Mutating a nanobody against chorismate mutase

Target, a chorismate mutase from Chloroflexota: MNQFRGIRGATTSDGNSQSEIEEATSELLQACISKNDVETEDIAAAIFTVSQDITAYNPATVARKRLNWNFVPLLDVYQAPISSDLKYCIRVLLLVNSNKSQEELSKNFQYLKNAKHLREN

Starting nanobody binder, numbered sequentially along the chain: QVQLVESGGGLVQPGGSLRLSCAASGFKFRAMQMNWYRQVPGQGLEWVTSIDLIFETKYADSVKGRFTVSRDNPKSTVSLQMNSLKPEDTGVYYCMANKFYEKDDEHWGQGTQVTVSS

Predicted starting complex, target first:
Amino acid sequence: MNQFRGIRGATTSDGNSQSEIEEATSELLQACISKNDVETEDIAAAIFTVSQDITAYNPATVARKRLNWNFVPLLDVYQAPISSDLKYCIRVLLLVNSNKSQEELSKNFQYLKNAKHLREN
Amino acid sequence: QVQLVESGGGLVQPGGSLRLSCAASGFKFRAMQMNWYRQVPGQGLEWVTSIDLIFETKYADSVKGRFTVSRDNPKSTVSLQMNSLKPEDTGVYYCMANKFYEKDDEHWGQGTQVTVSS
């Protein structure tokens, strides 16, 4: 039985160019859906946050254009600035229908590149 | 049960072409990156090409422009079109499926022999 679940992920971009943001976002989203066996039609929404140093391109546009998430509601939000100083950080919250438990999914949240330490905290 | 079964190998003369196919079952094919590797005589296992969940492809330098990978998600197959074959392409070609990004859920086929010889 499918139920409402959350999947988190985070990564960093190599810089603030469109191509760097596209590559980082595509990689993050593919990891999230691959590791958790998510089909696009089961994604109810995706919410992205970016650190303030990401201004050149929206992760939601990457999801729409590169991954063809044309009917998934997408929202881009600035991440509240904190003293962590993690540069070029992109985070995602996927709201999905899944037959996996929330606990099982939490073991497969995707923390890539310099965002790996966020999983430990 | 997870299975990957390669086919299409054979003997071909230099400059010839072959099309390899890999049929997958027992897992969510759409959720996997698909890869081709080869075992060349006298050398280790060598990555050849990959195709990801959104059909973006990468190729080893030795095969760029000659090989084309594709996937058919409804049929759960990945294919490798090999053109302008050279003797150094001789080897056993393996299909491999893994979860995207990390290689922690690798599934391998049994391989199909490709021989390029006059």

All structures and binding effects here were predicted by a model, and experiments might show something different.

Step 1. Binding-wise, the L53I variant was predicted to be impaired. In CDR2 of the binder, L53 had made a backbone hydrogen bond to target Q30 and rested against target I33 and S34. Isoleucine is equally hydrophobic but branches closer to the backbone, which may have spoiled that fit. The variant could not be placed reliably on the target, so the starting design remained the template for further mutation.

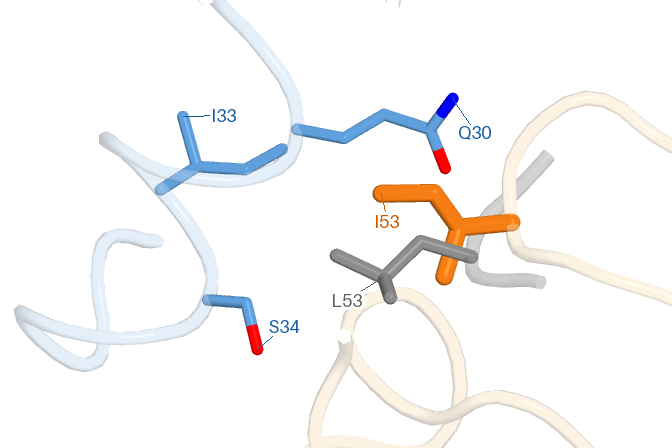
L53I beside target Q30, I33 and S34, with the old side chain in gray, the new one in orange and target residues in blue. Here and below, any dashes link polar atoms that lie close in one sampled model; only those that persist from model to model count as bonds in the text.

Step 2. Modeling suggested that, upon A31Y/D52Y/L53N, the binder lost affinity. Its A31, in CDR1, had hydrogen-bonded through the backbone to target S34, while D52 and L53 both bonded to target Q30. Two bulky rings could have crowded this patch, and asparagine gave up leucine's hydrophobic surface. With no dependable pose, neither explanation could be checked, and the set was dropped.

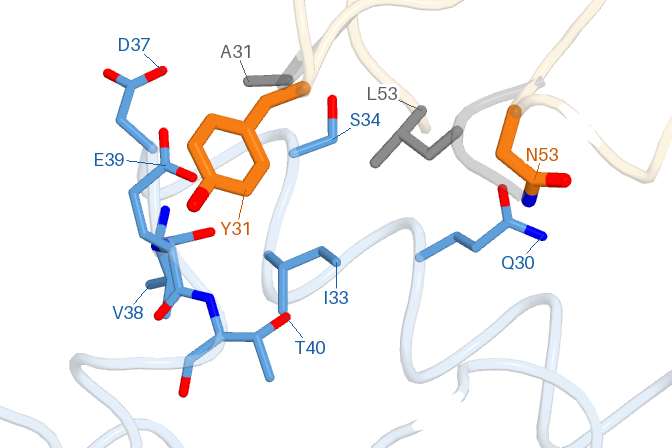
A31Y and L53N overlaid on the template's pose, near target Q30, I33, S34 and D37 to T40.

Step 3. The takeaway for R30Y/F100V was that predicted binding deteriorated. Binder R30 had only grazed target E39, whereas F100, in CDR3, lay against target E27, Q30 and A31 and made a backbone hydrogen bond to S34. Losing that broad ring seemed the likelier cause, but the mutations came together and the modeled complex was uncertain. Neither was kept.

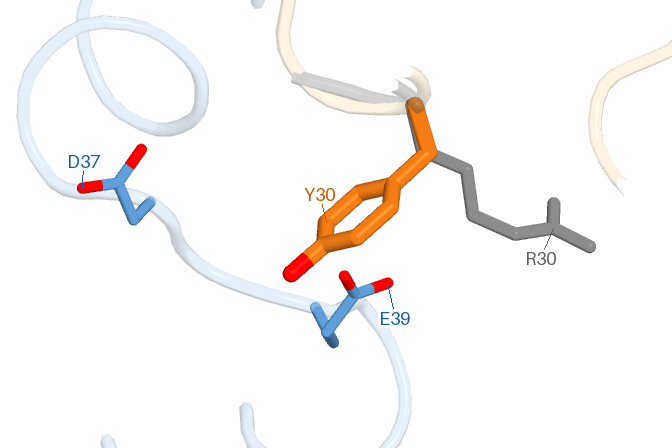
R30Y overlaid on the template's pose, near target D37 and E39.

Step 4. The predicted change in binding for I54Q/K99S/D104W was a decrease. Binder I54 had packed against target Q30 and L67, and K99 and D104 had formed salt bridges with target D37 and K35, respectively. The variant thus made a hydrophobic contact polar and removed two complementary charges, any of which could have mattered. It found no convincing pose, and the template stood.

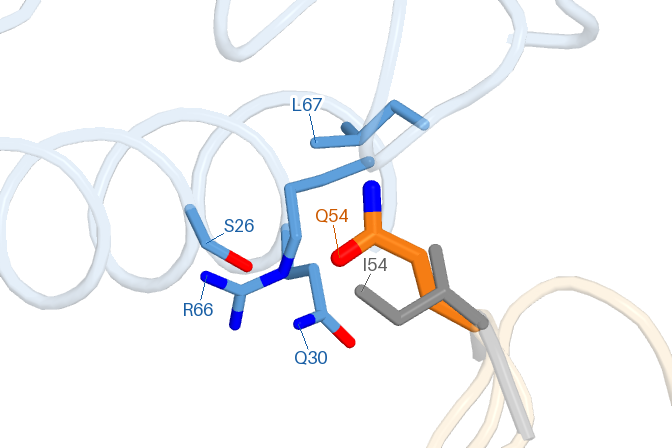
I54Q overlaid on the template's pose, near target S26, Q30, R66 and L67.

Step 5. Basically, L53I/F100S/Y101K pushed predicted binding downward. L53I had already been unfavorable alone. The other mutations removed both CDR3 rings, including Y101, which had leaned on target E27 and L112. Their added cost was unclear, since the model could not settle on a binding arrangement. All three were discarded.

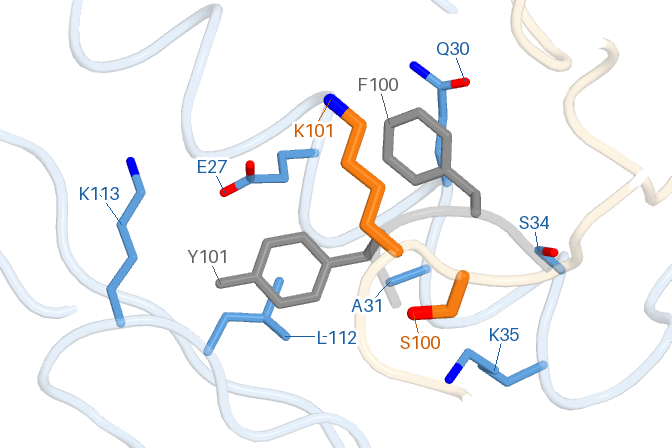
F100S and Y101K overlaid on the template's pose, near target E27, Q30, A31, S34, K35 and L112.

Step 6. The binder was given K99R, and the computed outcome was an improvement. Like the lysine, the arginine hydrogen-bonded to the backbone of target S34, packed against K35 and formed a salt bridge with D37. The unchanged contacts did not explain the gain, although arginine's flat, branched tip may have served the backbone and the carboxylate together more easily. This variant became the template.

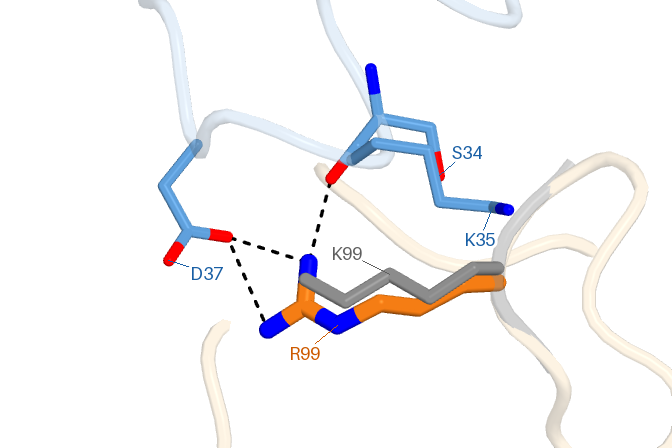
K99R beside target S34, K35 and D37.

Step 7. In predicted binding, the A31T variant was improved. Threonine kept the backbone hydrogen bond to target S34 and added packing against target D37, suggesting that a slightly larger side chain filled spare room. Binder L53 also gained packing against target Q30. The salt bridges that binder K28 and R30 had made to target E39 in the template were lost, apparently an affordable trade. A31T was carried forward.

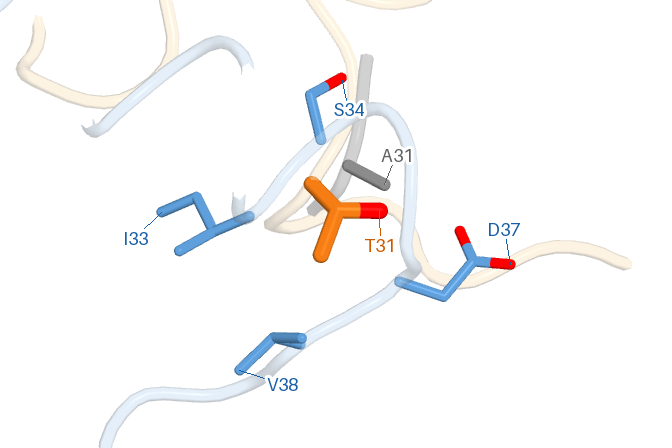
A31T beside target I33, S34, D37 and V38.

Step 8. Modeling suggested that, upon T31V/I54M/E56K, the binder lost a great deal of affinity. Binder E56 had formed a salt bridge with target R66, so lysine there would be expected to replace attraction with repulsion. The other mutations removed the hydroxyl of T31 and reshaped I54, which had rested on target Q30, R66 and L67. No trustworthy pose emerged to separate these effects, and the template was retained.

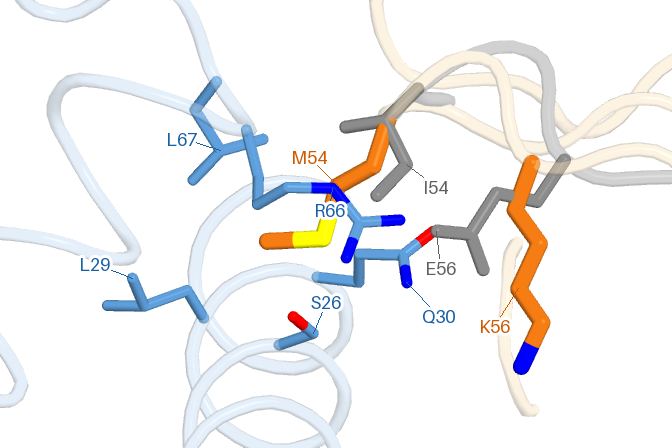
I54M and E56K beside target S26, L29, Q30, R66 and L67.

Step 9. For D52T/R99K/F100D, the takeaway was a sharp deterioration in predicted binding. The set undid the favorable arginine and removed the binder carboxylate at target Q30. It also exchanged the F100 ring for a negative charge near target E27, itself acidic. Each was a plausible liability, but the pose was too uncertain to say more, and none was adopted.

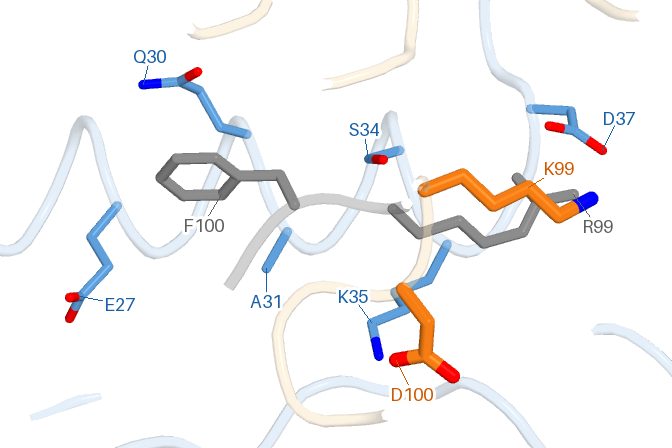
F100D and R99K overlaid on the template's pose, near target E27, Q30, A31, S34, K35 and D37.

Step 10. The computed change in binding for F100L/Y101N was a large decrease. Both binder rings had packed against target E27, with F100 also covering Q30 and A31, and Y101 reaching L112. Leucine preserved hydrophobicity but not the flat aromatic face, hinting that shape mattered. The paired mutation and an unreliable pose left that unproven, and the variant was set aside.

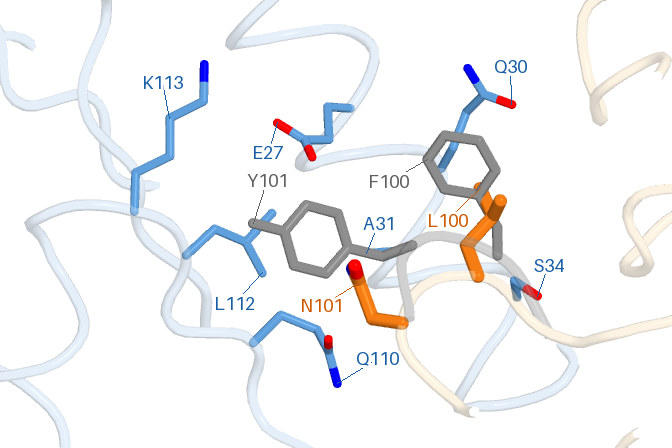
F100L and Y101N beside target E27, Q30, A31, S34 and L112.

Step 11. F100T/Y101R pushed predicted binding steeply downward. Binder T100 touched only target K35, having lost the packing on E27, Q30 and A31 and the backbone bond to S34. Binder R101 merely brushed target E23 and E27, so opposite charges nearby yielded no salt bridge. A new backbone bond from binder R99 to target S34 evidently did not compensate, and the template stayed.

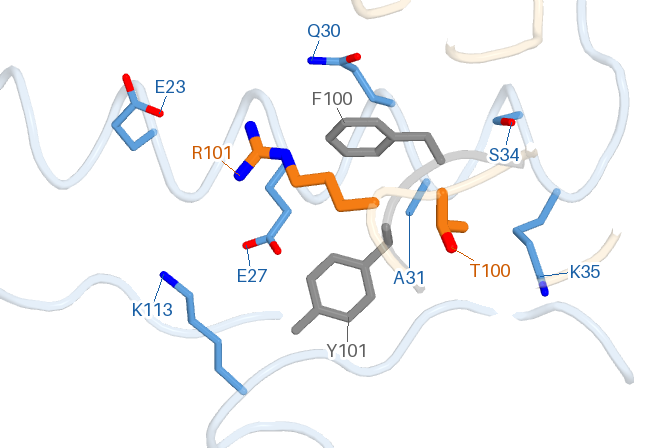
F100T and Y101R beside target E23, E27, Q30, A31, S34 and K35.

Step 12. With F100Y made in the binder, the predicted outcome was essentially no change. Tyrosine covered target E27, Q30 and A31 as phenylalanine had, and kept the backbone bond to S34. The ring appeared to do the work, while the hydroxyl found no new partner. The template kept F100.

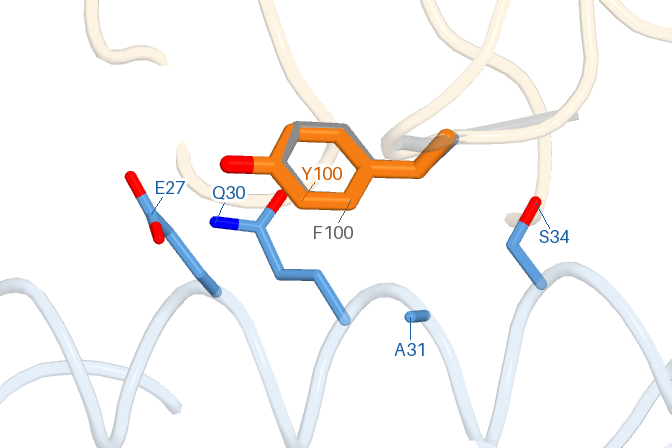
F100Y beside target E27, Q30, A31 and S34.

Step 13. Binding-wise, the D52S variant was computed to be impaired. Aspartate had hydrogen-bonded to and packed against target Q30, which the shorter serine hardly reached. Binder L53 also lost its backbone bond to that glutamine, and F100 lost contact with target A31. D52 therefore seemed to steady the interface beyond its own contacts, and it was retained.

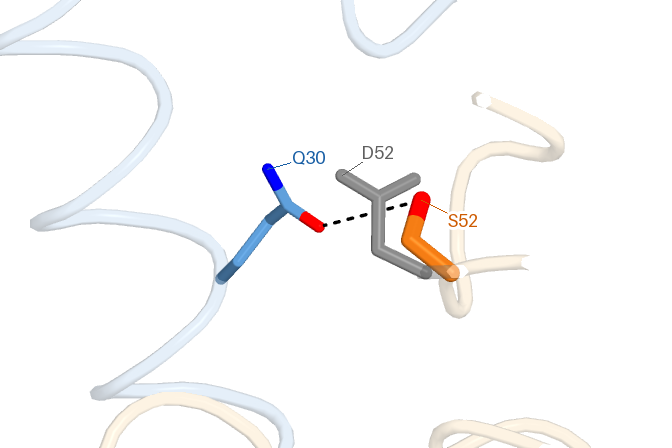
D52S beside target Q30.

Step 14. Modeling suggested that, upon F100Y/E102D, the binder gained affinity. Y100 again reproduced the phenylalanine's contacts. Binder E102 had been paired with target K116 in this template, whereas the shorter D102 formed a salt bridge with target K35, beside the main contact patch. Because F100Y alone had been neutral, the gain probably came from the aspartate, at least in tyrosine's company. Both entered the template.

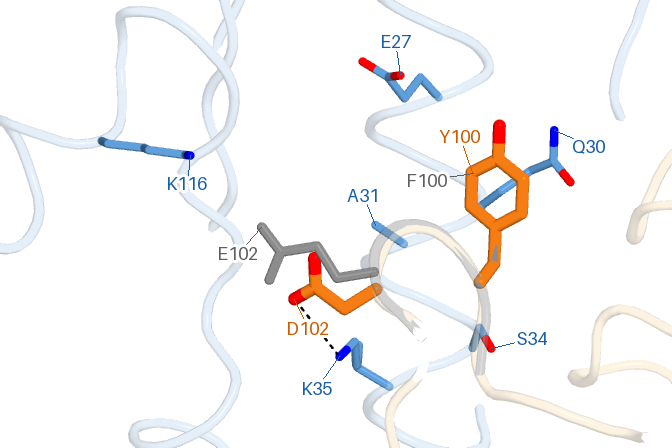
F100Y and E102D beside target E27, Q30, A31, S34, K35 and K116.

Step 15. The takeaway for M32R/Q33V/Y101G was that predicted binding improved. Binder M32 had scarcely contacted target S34, but R32 formed a salt bridge with target D37. Binder position 33 made no stable contact before or after, and G101 gave up the tyrosine's packing on target E27 and L112. Binder D104 also lost its bridge to target K35, and R99 came near the like-charged target K100. The new salt bridge was a plausible source of the gain, though no variant isolated it. All three mutations were carried forward.

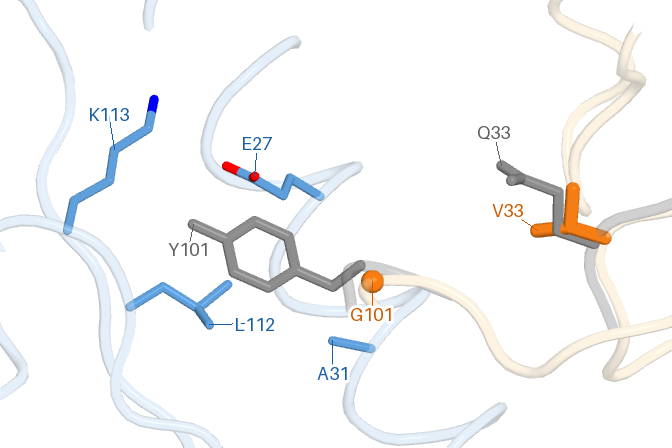
Y101G and Q33V, with target E27, A31, L112 and K113.

Step 16. The predicted change in binding for L53I, now on this later template, was a large decrease. Isoleucine still packed against target Q30 and I33 and even added S34, but the backbone hydrogen bond to Q30 disappeared. Branching next to the backbone may have shifted the loop out of bonding position, which would also fit step 1. Leucine stayed.

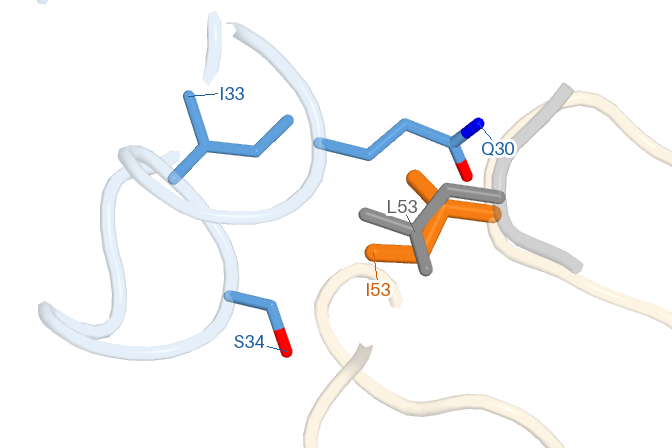
L53I beside target Q30, I33 and S34.

Step 17. Basically, I54L/Y100K/D102A drove predicted binding far downward. The set altered the binder's hydrophobic contact with target Q30, R66 and L67, replaced the ring at position 100 with a flexible chain, and removed the charge paired with target K35. Without a credible pose the loss could not be apportioned, and the template was unchanged.

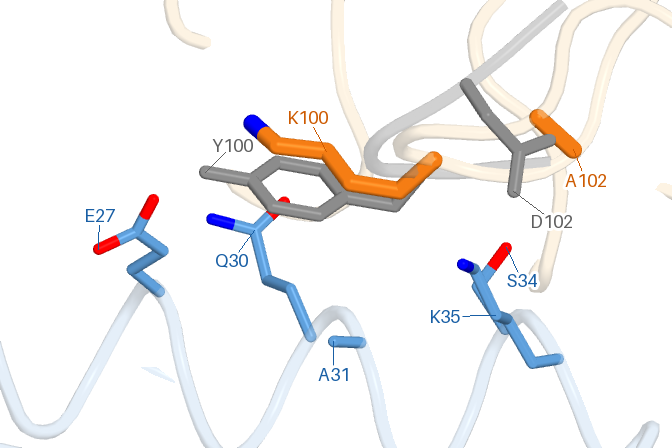
Y100K and D102A beside target E27, Q30, A31, S34 and K35.

Step 18. The binder received Y100V, and the computed outcome was a steep decline. Valine kept the backbone bond to target S34 and packed against Q30, A31 and S34, but no longer reached E27. A new hydrogen bond from binder T31 to target D37 did not offset this. As a single mutation, it gave the clearest sign that this helical surface favored a broad ring over a small hydrophobic group. Y100 was kept.

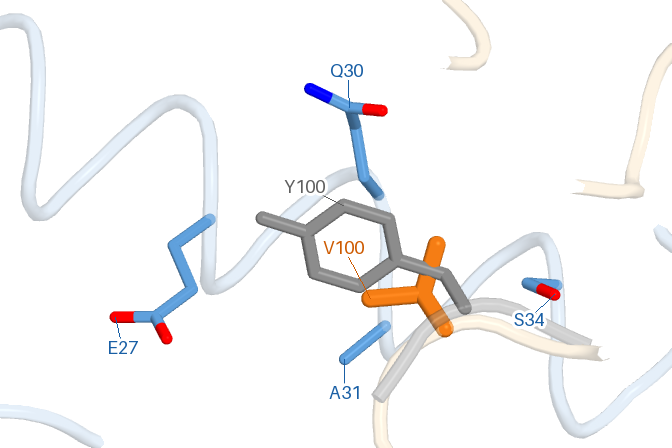
Y100V beside target E27, Q30, A31 and S34.

Step 19. In predicted binding, the I54T/Y100K variant was severely impaired. Binder T54 touched the same target residues as isoleucine had, Q30, R66 and L67. Binder K100 retained contact with target Q30 and the backbone bond to S34, but lost A31 and E27, forming no salt bridge with the latter. This pointed again to the missing ring, though a cost from threonine could not be excluded. The pair was not adopted.

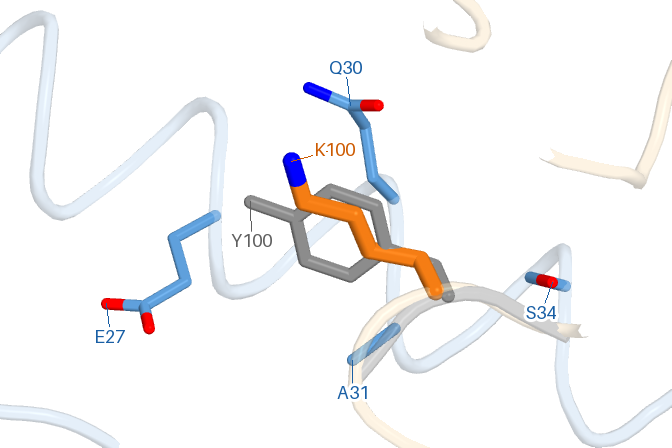
Y100K beside target E27, Q30, A31 and S34.

The best design overall was the template from step 15, carrying A31T/M32R/Q33V/K99R/F100Y/Y101G/E102D. It was predicted to bind far better than the starting nanobody, with a confidently modeled interface.

Final sequence: QVQLVESGGGLVQPGGSLRLSCAASGFKFRTRVMNWYRQVPGQGLEWVTSIDLIFETKYADSVKGRFTVSRDNPKSTVSLQMNSLKPEDTGVYYCMANRYGDKDDEHWGQGTQVTVSS

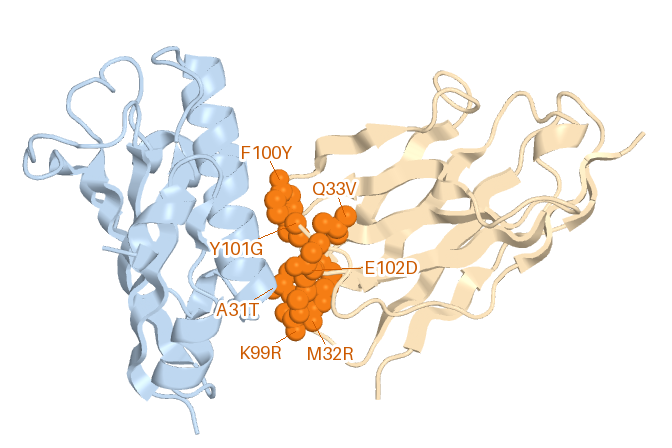
The whole final complex, with the target in pale blue, the binder in pale orange and side chains that differ from the start as orange spheres.

Against this target, the predictions favored a close fit to the helix running from E27 to S34. That meant phenylalanine or tyrosine at binder position 100, covering target E27, Q30 and A31, together with binder D52 and L53 hydrogen-bonded to target Q30. Threonine suited binder position 31, where it reached target D37, and hydrophobic I54 rested on target Q30, R66 and L67, though it was never varied alone.

Around that core, the favored design matched the target's charges. Binder R32 and R99 paired with target D37, which binder K28 also contacted, while binder D102 paired with target K35 and binder E56 with target R66. The ring at binder position 101 and the salt bridges to target E39 appeared dispensable.

The predictions argued against a non-aromatic residue at binder position 100, isoleucine at 53 and serine at 52. Removing or reversing the paired charges also looked unfavorable, although that evidence came from combined mutations.